# Editing a minibinder against a TraR/DksA family regulator

The starting design is a 65-residue minibinder whose two main helices and both chain ends rest against its target, a TraR/DksA family transcriptional regulator from Motilimonas. Nothing here was measured in an experiment: all structures and binding effects are computed predictions.

The target, possibly one domain of the full protein: MTEHHTANLADVETKLTTQLIEQKKKVIATLEQAEQSSHRMAAARLLQLTNAEFIEYAVHLDMPQMKQAIANIKKIDAALCQIDLGLYGLCSDCEEPIESQLLNQDPTEQRCVRCKEKYQKRKQKVMAL

The starting binder: SNKRREAILEQLQKEIEELKAIVEANGWDINMDPKGGSSPAAEVVRALKETTDLAIRLQMVMEDQ

Predicted structure:
Amino acid sequence: MTEHHTANLADVETKLTTQLIEQKKKVIATLEQAEQSSHRMAAARLLQLTNAEFIEYAVHLDMPQMKQAIANIKKIDAALCQIDLGLYGLCSDCEEPIESQLLNQDPTEQRCVRCKEKYQKRKQKVMAL
Amino acid sequence: SNKRREAILEQLQKEIEELKAIVEANGWDINMDPKGGSSPAAEVVRALKETTDLAIRLQMVMEDQ
Repeated sequence: MTEHHTANLADVETKLTTQLIEQKKKVIATLEQAEQSSHRMAAARLLQLTNAEFIEYAVHLDMPQMKQAIANIKKIDAALCQIDLGLYGLCSDCEEPIESQLLNQDPTEQRCVRCKEKYQKRKQKVMAL
Repeated sequence: SNKRREAILEQLQKEIEELKAIVEANGWDINMDPKGGSSPAAEVVRALKETTDLAIRLQMVMEDQ
């Protein structure tokens, strides 16, 4: 047992679940305070959904003020999915272990350092056109 | 590459089809609410819903590449 490895997966899962609840609350609060009754009704709908359903429904509401919270929810659920599948900590692009330093800073990291740099360079090249 | 995630997705899809076949063979309602306990129908429908959810979530991870 080493101190450099994140604690056990149960501790990581608890942290992610807590973060997920916080981000979902932000989405719900935004909708409950909306002037439109359709958005307030959407908040009640979201409370009944699985994570995947929540994400898809919230994305379709297309509200800029929720965009970051929804992106965070996606990353958190992806990490929880990887825990459920026994894949947590493996790069989604190359399958090599994600550096423990990255996972300690952000337990929702999906790519190793190399693949993150590669992905960001691809996006810069496309946007420069 | 995502060979491991692709293999797991293929296995999940195979399990979904097997669970659907069990539902059909027994004449159970695939859309039933499995709330209400531990009946064989409830157990199989619950497993189908959970496995489908996991496959959808894995597909979302793979598509974000």

The beginning of the binder's first helix meets a target loop. There, binder Arg5 hydrogen bonds to the backbone of target Leu90 and Cys91, and to nearby Gln82. On the binder's second helix, Leu54 and Leu58 lean on target Leu85, Arg57 forms salt bridges with target Asp77 and Asp84, and Met60 and Val61 touch target Ile55 and Ala78, respectively. The binder's tail reaches target Arg111.

Each variant is made from the baseline, the best design so far, and compared with it. All edits are to the binder.

## 1. What does changing Arg4 to Ile do?

It is predicted to strengthen binding. At the start of the first helix, Arg4 lies against target Leu87 and hydrogen bonds through its backbone to target Glu95. Isoleucine keeps that bond and settles against Glu95 itself. A compact, less flexible side chain may be easier to hold in place here. Ile4 joins the baseline.

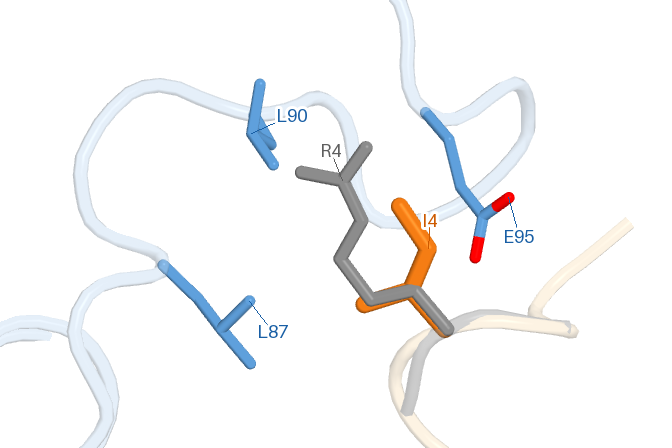
Arg4 to Ile beside target Leu87, Leu90 and Glu95, with the old side chain gray, the new one orange and target residues blue. Only one of the repeated predictions is pictured each time, with dashes for its possible hydrogen bonds; the text goes by what most predictions agree on, which may be fewer bonds.

## 2. How does Leu58 to Trp fare?

This variant is predicted to bind more weakly. On the second helix, tryptophan keeps leucine's contact with target Leu85 and also reaches Leu87. However, binder residues 2 to 4 lose hydrogen bonds to target Ser92 and Glu95, although others form elsewhere. The large ring may nudge the first helix out of position. Leu58 stays.

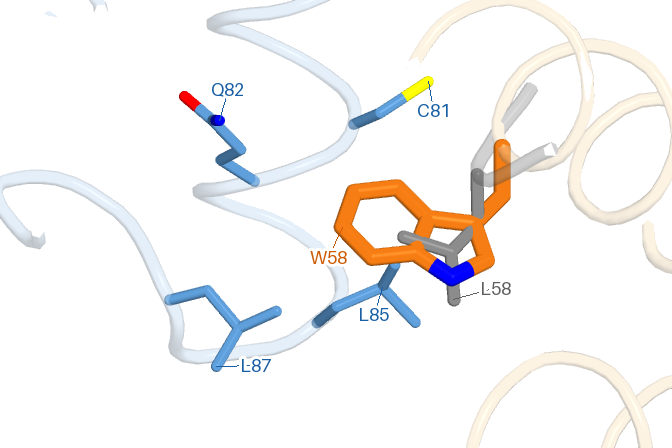
Leu58 to Trp, with target Cys81, Gln82, Leu85 and Leu87.

## 3. And Leu58 to Tyr?

The modelled interface deteriorates sharply, and the edit is dropped. Leucine rests against target Leu85, but the tyrosine variant cannot be placed reliably, so there are no new contacts to interpret. Together with the tryptophan result, this suggests that the position suits leucine better than a bulky aromatic ring.

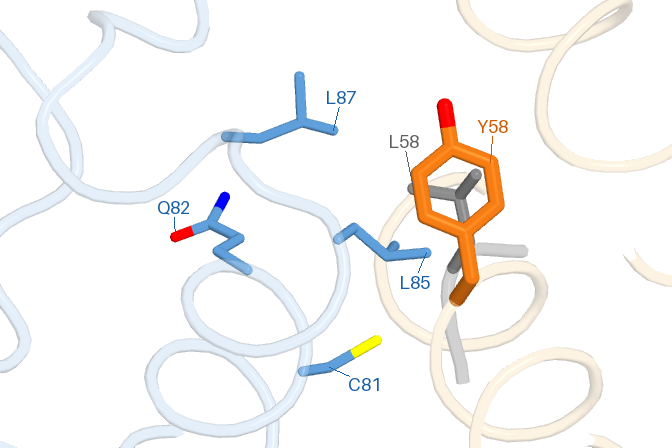
Leu58 to Tyr near target Cys81, Gln82, Leu85 and Leu87.

## 4. What comes of combining Ser1 to Phe, Ile4 to Trp, Arg5 to Leu and Arg57 to Leu?

The combination is far inferior by the score. In the baseline, Ser1 grazes the target loop, Ile4 meets target Glu95, Arg5 hydrogen bonds to the loop's backbone, and Arg57 pairs with target Asp77 and Asp84. Leucine cannot reproduce either arginine's polar bonds, which may contribute. But the variant's placement is uncertain and no single edit can be blamed. None is kept.

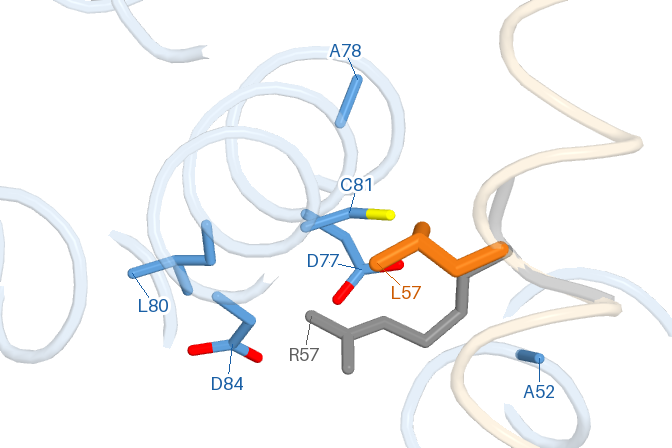
Arg57 to Leu near target Asp77, Cys81 and Asp84, with the variant laid onto the baseline's pose.

## 5. What happens when Met60 changes to Trp?

The modelled interaction gets stronger. Late in the second helix, methionine touches target Ile55, whereas tryptophan spreads across target Ala52, Ile55 and Glu56. Its broad ring probably covers surface that the slim methionine leaves open. Elsewhere, binder Arg5 gains a salt bridge to target Glu95, binder Asp53 a hydrogen bond to target Thr50, and binder Arg57 a contact with target Ala52. Trp60 is carried forward.

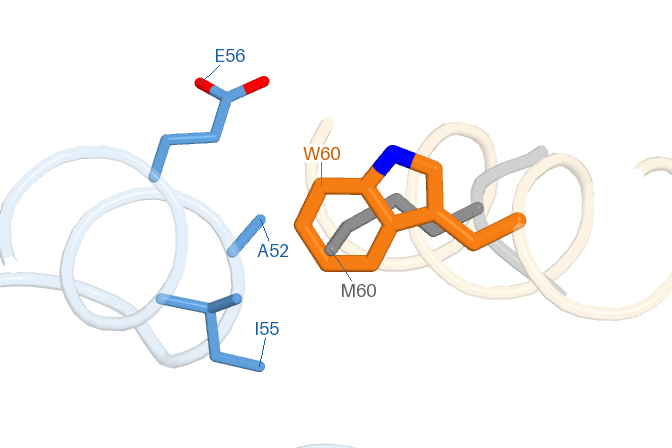
Met60 to Trp, with target Ala52, Ile55 and Glu56.

## 6. What does Arg5 to Leu do on its own?

It is predicted to weaken binding greatly. Arginine ties the first helix to target Gln82, Leu90, Cys91 and Glu95 through hydrogen bonds and charge pairing. Leucine merely rests against target Ser92, and binder Asp64 also loses its salt bridge to target Arg111. New packing elsewhere apparently cannot replace this polar network, so Arg5 remains.

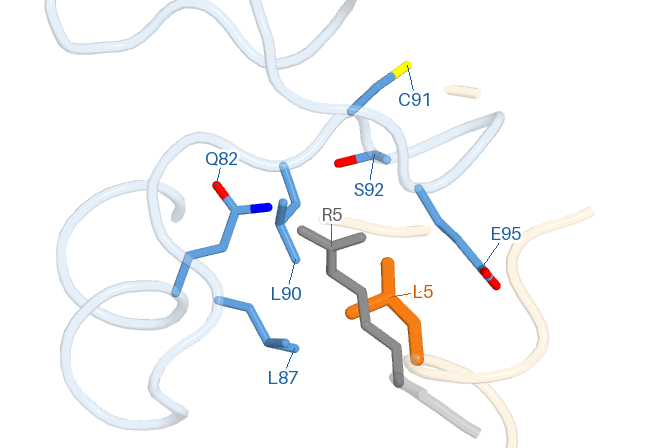
Arg5 to Leu among target Gln82, Leu90, Cys91, Ser92 and Glu95.

## 7. How does Arg57 to Ser compare?

Predicted binding is about the same. Arginine stretches from the second helix along target Ala52, Asp77 and Cys81, forming a salt bridge with Asp77. Serine still touches Cys81 and offers Asp77 a hydrogen bond, which may be enough. Binder Arg5 also loses its salt bridge to target Glu95 with no evident net cost. The baseline keeps Arg57.

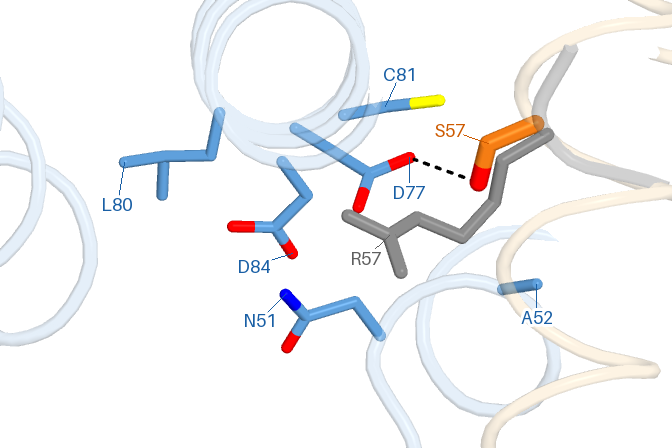
Arg57 to Ser beside target Ala52, Asp77 and Cys81.

## 8. What follows from Leu54 to Val?

The modelled interaction is essentially unchanged. Both side chains reach from the second helix to target Leu85, so a smaller hydrophobic residue seems sufficient for this contact. Leu54 stays in the baseline.

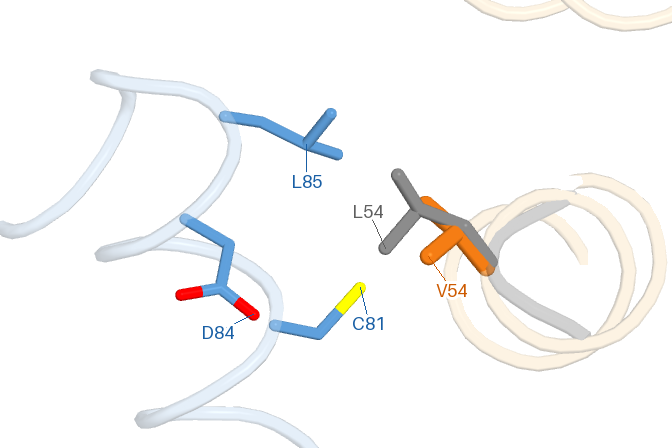
Leu54 to Val, with target Cys81, Asp84 and Leu85.

## 9. What about Arg5 to Met?

The variant is predicted to bind more weakly and is set aside. Methionine lies against target Leu87 and Ser92, in place of arginine's bonds to Gln82 and the target loop. Binder Asp64 also loses its salt bridge to target Arg111 and its hydrogen bond to target Tyr119. Methionine is long and flexible, so the likelier deficit, as with leucine, is arginine's hydrogen-bonding tip.

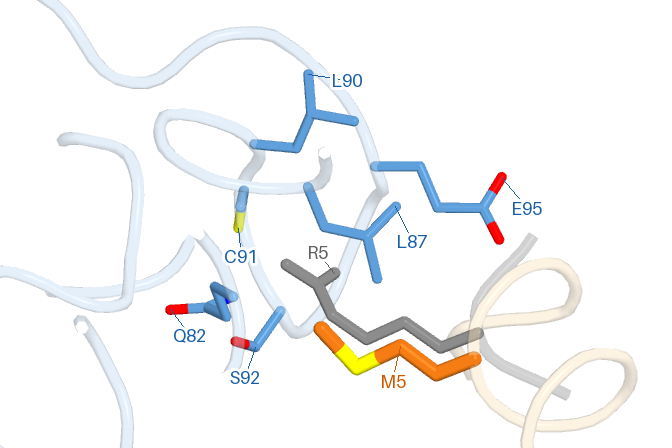
Arg5 to Met near target Gln82, Leu87, Ser92 and Glu95.

## 10. What if Ile4 goes back to Arg?

The modelled interface deteriorates. Arginine keeps the backbone bond and contact with target Glu95 and adds contacts with target Leu87 and Leu90, while binder Arg5 loses its salt bridge to Glu95. That bridge also disappears in variant 7 without a net penalty, so the contacts do not fully explain the result. It does agree with variant 1, and Ile4 is retained.

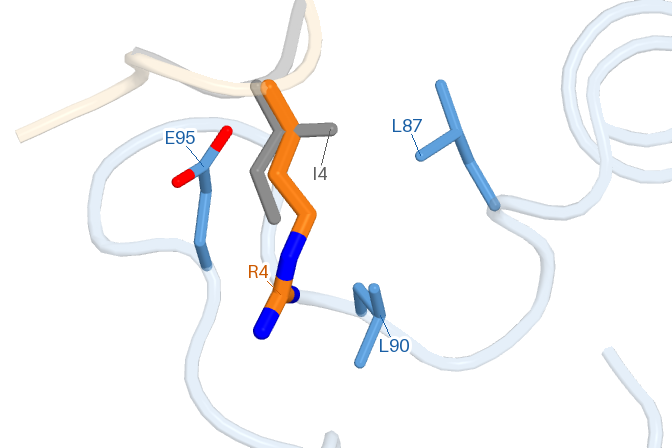
Ile4 to Arg beside target Leu87, Leu90 and Glu95.

## 11. How does Asp64 to Glu turn out?

It is inferior by the score. In the binder's tail, aspartate forms a salt bridge with target Arg111 and a hydrogen bond with target Tyr119, while its backbone also bonds to Arg111. Glutamate preserves only the backbone bond. Since the charge is the same, the extra methylene probably puts the carboxylate out of register with its partners. Asp64 stays.

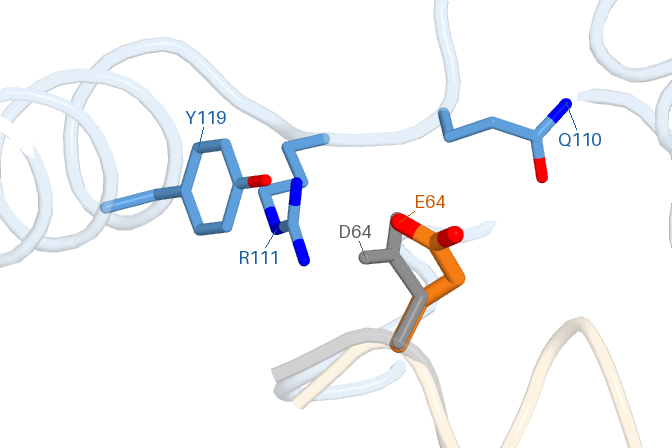
Asp64 to Glu, with target Gln110, Arg111 and Tyr119.

## 12. What is the effect of Lys35 to Arg?

Predicted binding holds roughly level. The position lies in the loop between the binder's helices, and neither residue makes lasting contact with the target. Exchanging one positive side chain for another here presumably leaves the interface alone, and the edit is not adopted.

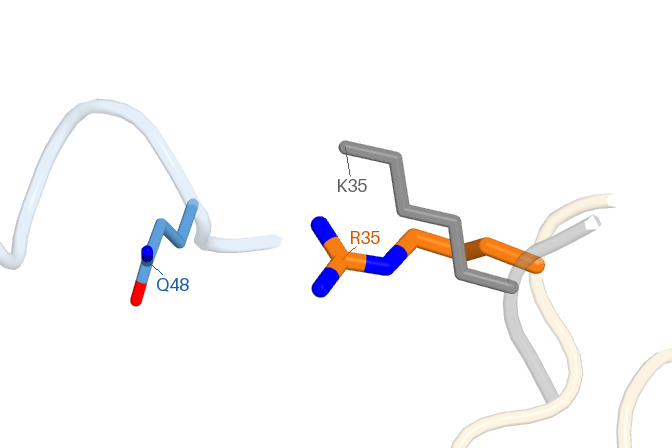
Lys35 to Arg, shown with target Gln48.

## 13. What happens with Val61 to Met?

The modelled interaction gets much weaker. Near the end of the second helix, valine fits against target Ala78 and Gln82. Methionine touches both and adds target Cys81, but binder Arg5 loses its bonds to target Gln82 and Glu95. The longer side chain may crowd the spot where both binder helices meet Gln82. Val61 is kept.

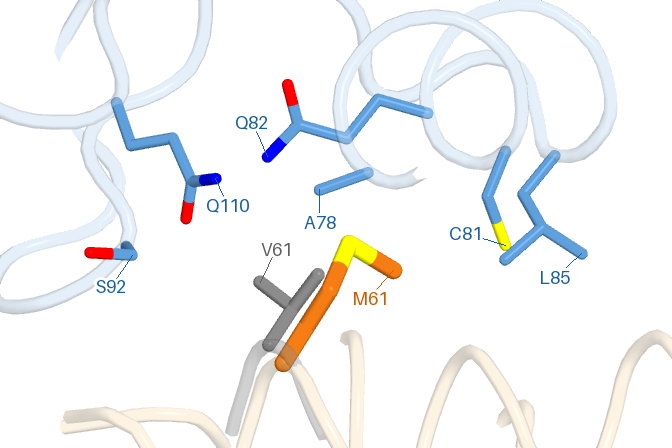
Val61 to Met among target Ala78, Cys81 and Gln82.

## 14. Where does Asp53 to Tyr lead?

This edit is predicted to weaken binding markedly and is discarded. From the second helix, aspartate hydrogen bonds to target Thr50 and the backbone of Ala52. Tyrosine holds on to Ala52 but gives up Thr50. Farther away, binder Arg5 and Asp64 lose their salt bridges, and Asp64 its bond to target Tyr119. Accommodating the ring may shift the binder as a whole.

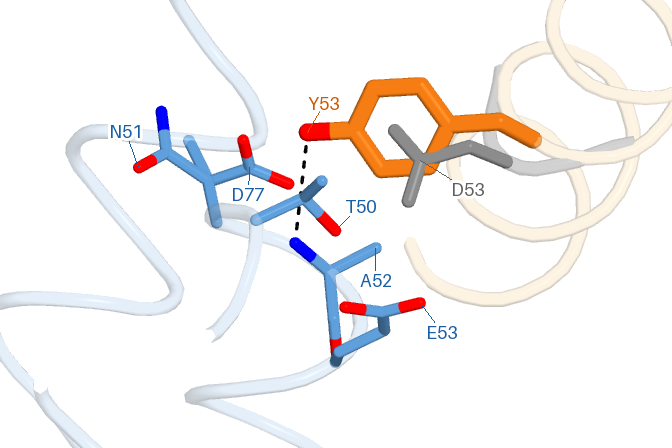
Asp53 to Tyr near target Thr50, Asn51 and Ala52.

## 15. How does Asp64 to Val fare?

The variant is far inferior by the score. Valine only brushes target Arg111, losing aspartate's salt bridge and backbone bond there as well as the bond to target Tyr119. Glutamate, which keeps the charge and the backbone bond, costs less. Both results suggest that this site prefers a short acidic side chain, and Asp64 remains.

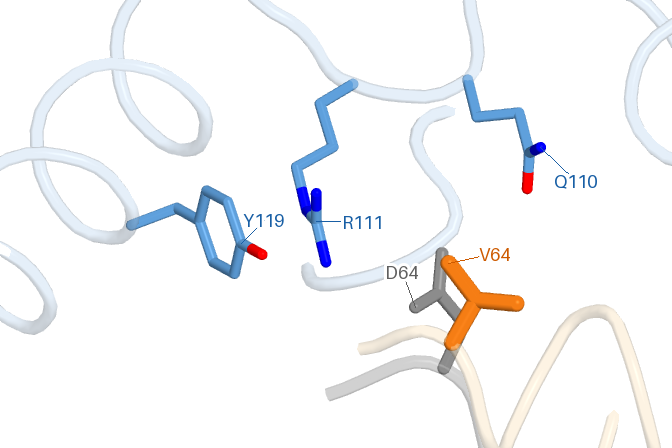
Asp64 to Val beside target Gln110, Arg111 and Tyr119.

## 16. What do Asn2 to Gln, Ile8 to Val, Val23 to Ala and Lys49 to Arg do together?

The resulting variant is predicted to bind more tightly. Near the start of the chain, Gln2 keeps asparagine's bond to the backbone of target Ser92 but no longer leans on Glu95. On the first helix, Val8 touches target Leu85 and Leu87 as isoleucine does, and position 23 has no steady contact before or after. On the second, Arg49 just grazes target Glu53, whereas lysine has no steady partner.

Binder Leu12 now reaches target Leu85, and the backbone of binder Gln65 bonds to target Arg122. The binder may be seating more closely, though the gain cannot be assigned to any one edit. All four enter the baseline.

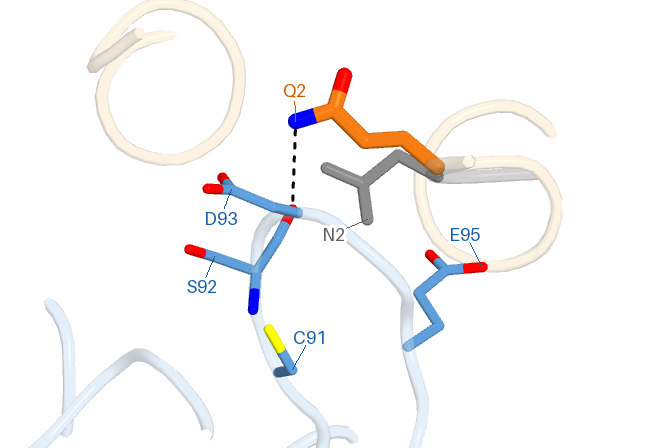
Asn2 to Gln, with target Cys91, Ser92, Asp93 and Glu95.

## 17. What do Leu54 to Thr, Arg57 to Ile, Trp60 to Tyr and Gln65 to Glu do together?

The modelled interface deteriorates severely. In the baseline, Leu54 touches target Leu85, Arg57 pairs with target Asp77, Trp60 covers target Ala52 and Ile55, and Gln65 bonds to target Asp93 and Arg122. The edits reduce hydrophobic bulk at positions 54 and 60 and make the binder more negative near target aspartates, either of which could hurt. With no trustworthy placement for the variant, the cause stays open. None is carried forward.

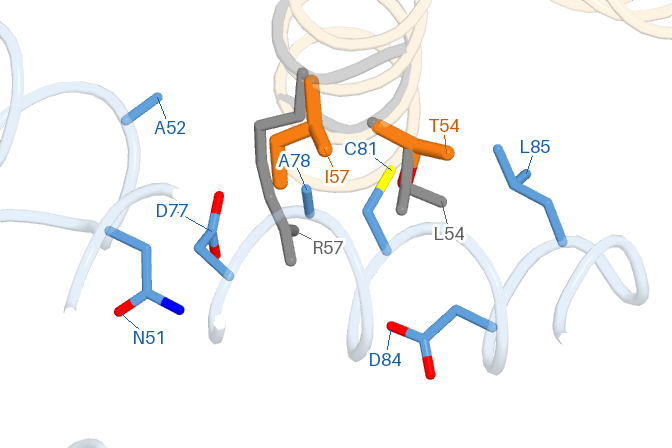
Arg57 to Ile and Leu54 to Thr near target Ala52, Asp77, Cys81 and Leu85, with the variant laid onto the baseline's pose.

## 18. What does Val61 to Glu do?

The modelled interaction gets weaker. Glutamate gives up valine's contact with target Ala78 and hydrogen bonds to target Gln82 and Ser92. Meanwhile, binder Arg5 loses its own bond to Gln82, and binder Asp64 its salt bridge to target Arg111. As with methionine, a longer side chain seems to make contacts at its neighbours' expense. Val61 stays.

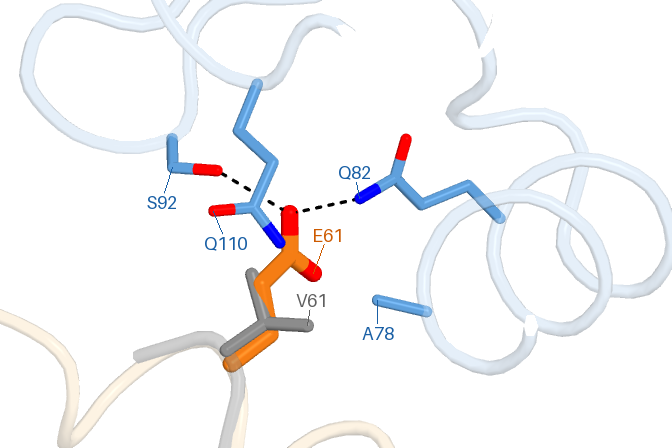
Val61 to Glu among target Ala78, Gln82, Ser92 and Gln110.

## What this target wants from a binder

The best design is variant 16, which is predicted to bind far more tightly than the start and has a confidently modelled interface. It carries Arg4 to Ile and Met60 to Trp, plus the jointly introduced Asn2 to Gln, Ile8 to Val, Val23 to Ala and Lys49 to Arg.

Its sequence: SQKIREAVLEQLQKEIEELKAIAEANGWDINMDPKGGSSPAAEVVRALRETTDLAIRLQWVMEDQ

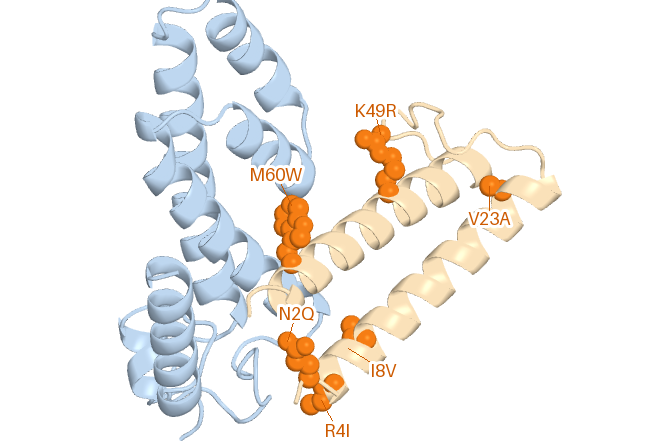
The final complex, with the target pale blue, the binder pale orange and side chains that differ from the start as orange spheres.

The predictions favor well-placed polar side chains around a hydrophobic centre. The binder does best with arginine at position 5 for target Gln82 and the Leu90 and Cys91 backbone, aspartate at 64 for target Arg111 and Tyr119, and aspartate at 53 for target Thr50. Position 57 tolerates arginine or serine, both of which bond to target Asp77.

Around target Leu85, the models favor aliphatic residues: binder Val8, Leu12, Leu58 and either leucine or valine at 54. They also prefer a compact valine at 61 and isoleucine over arginine at 4. A large ring pays off at position 60, where tryptophan covers target Ala52 and Ile55.

The predictions argue against aromatic rings at binder positions 53 and 58, longer side chains at 61 and 64, and nonpolar replacements for Arg5 or Asp64. Several of these make new local contacts while bonds elsewhere disappear, so the favored designs add packing while leaving the polar anchors at both ends of the binder intact.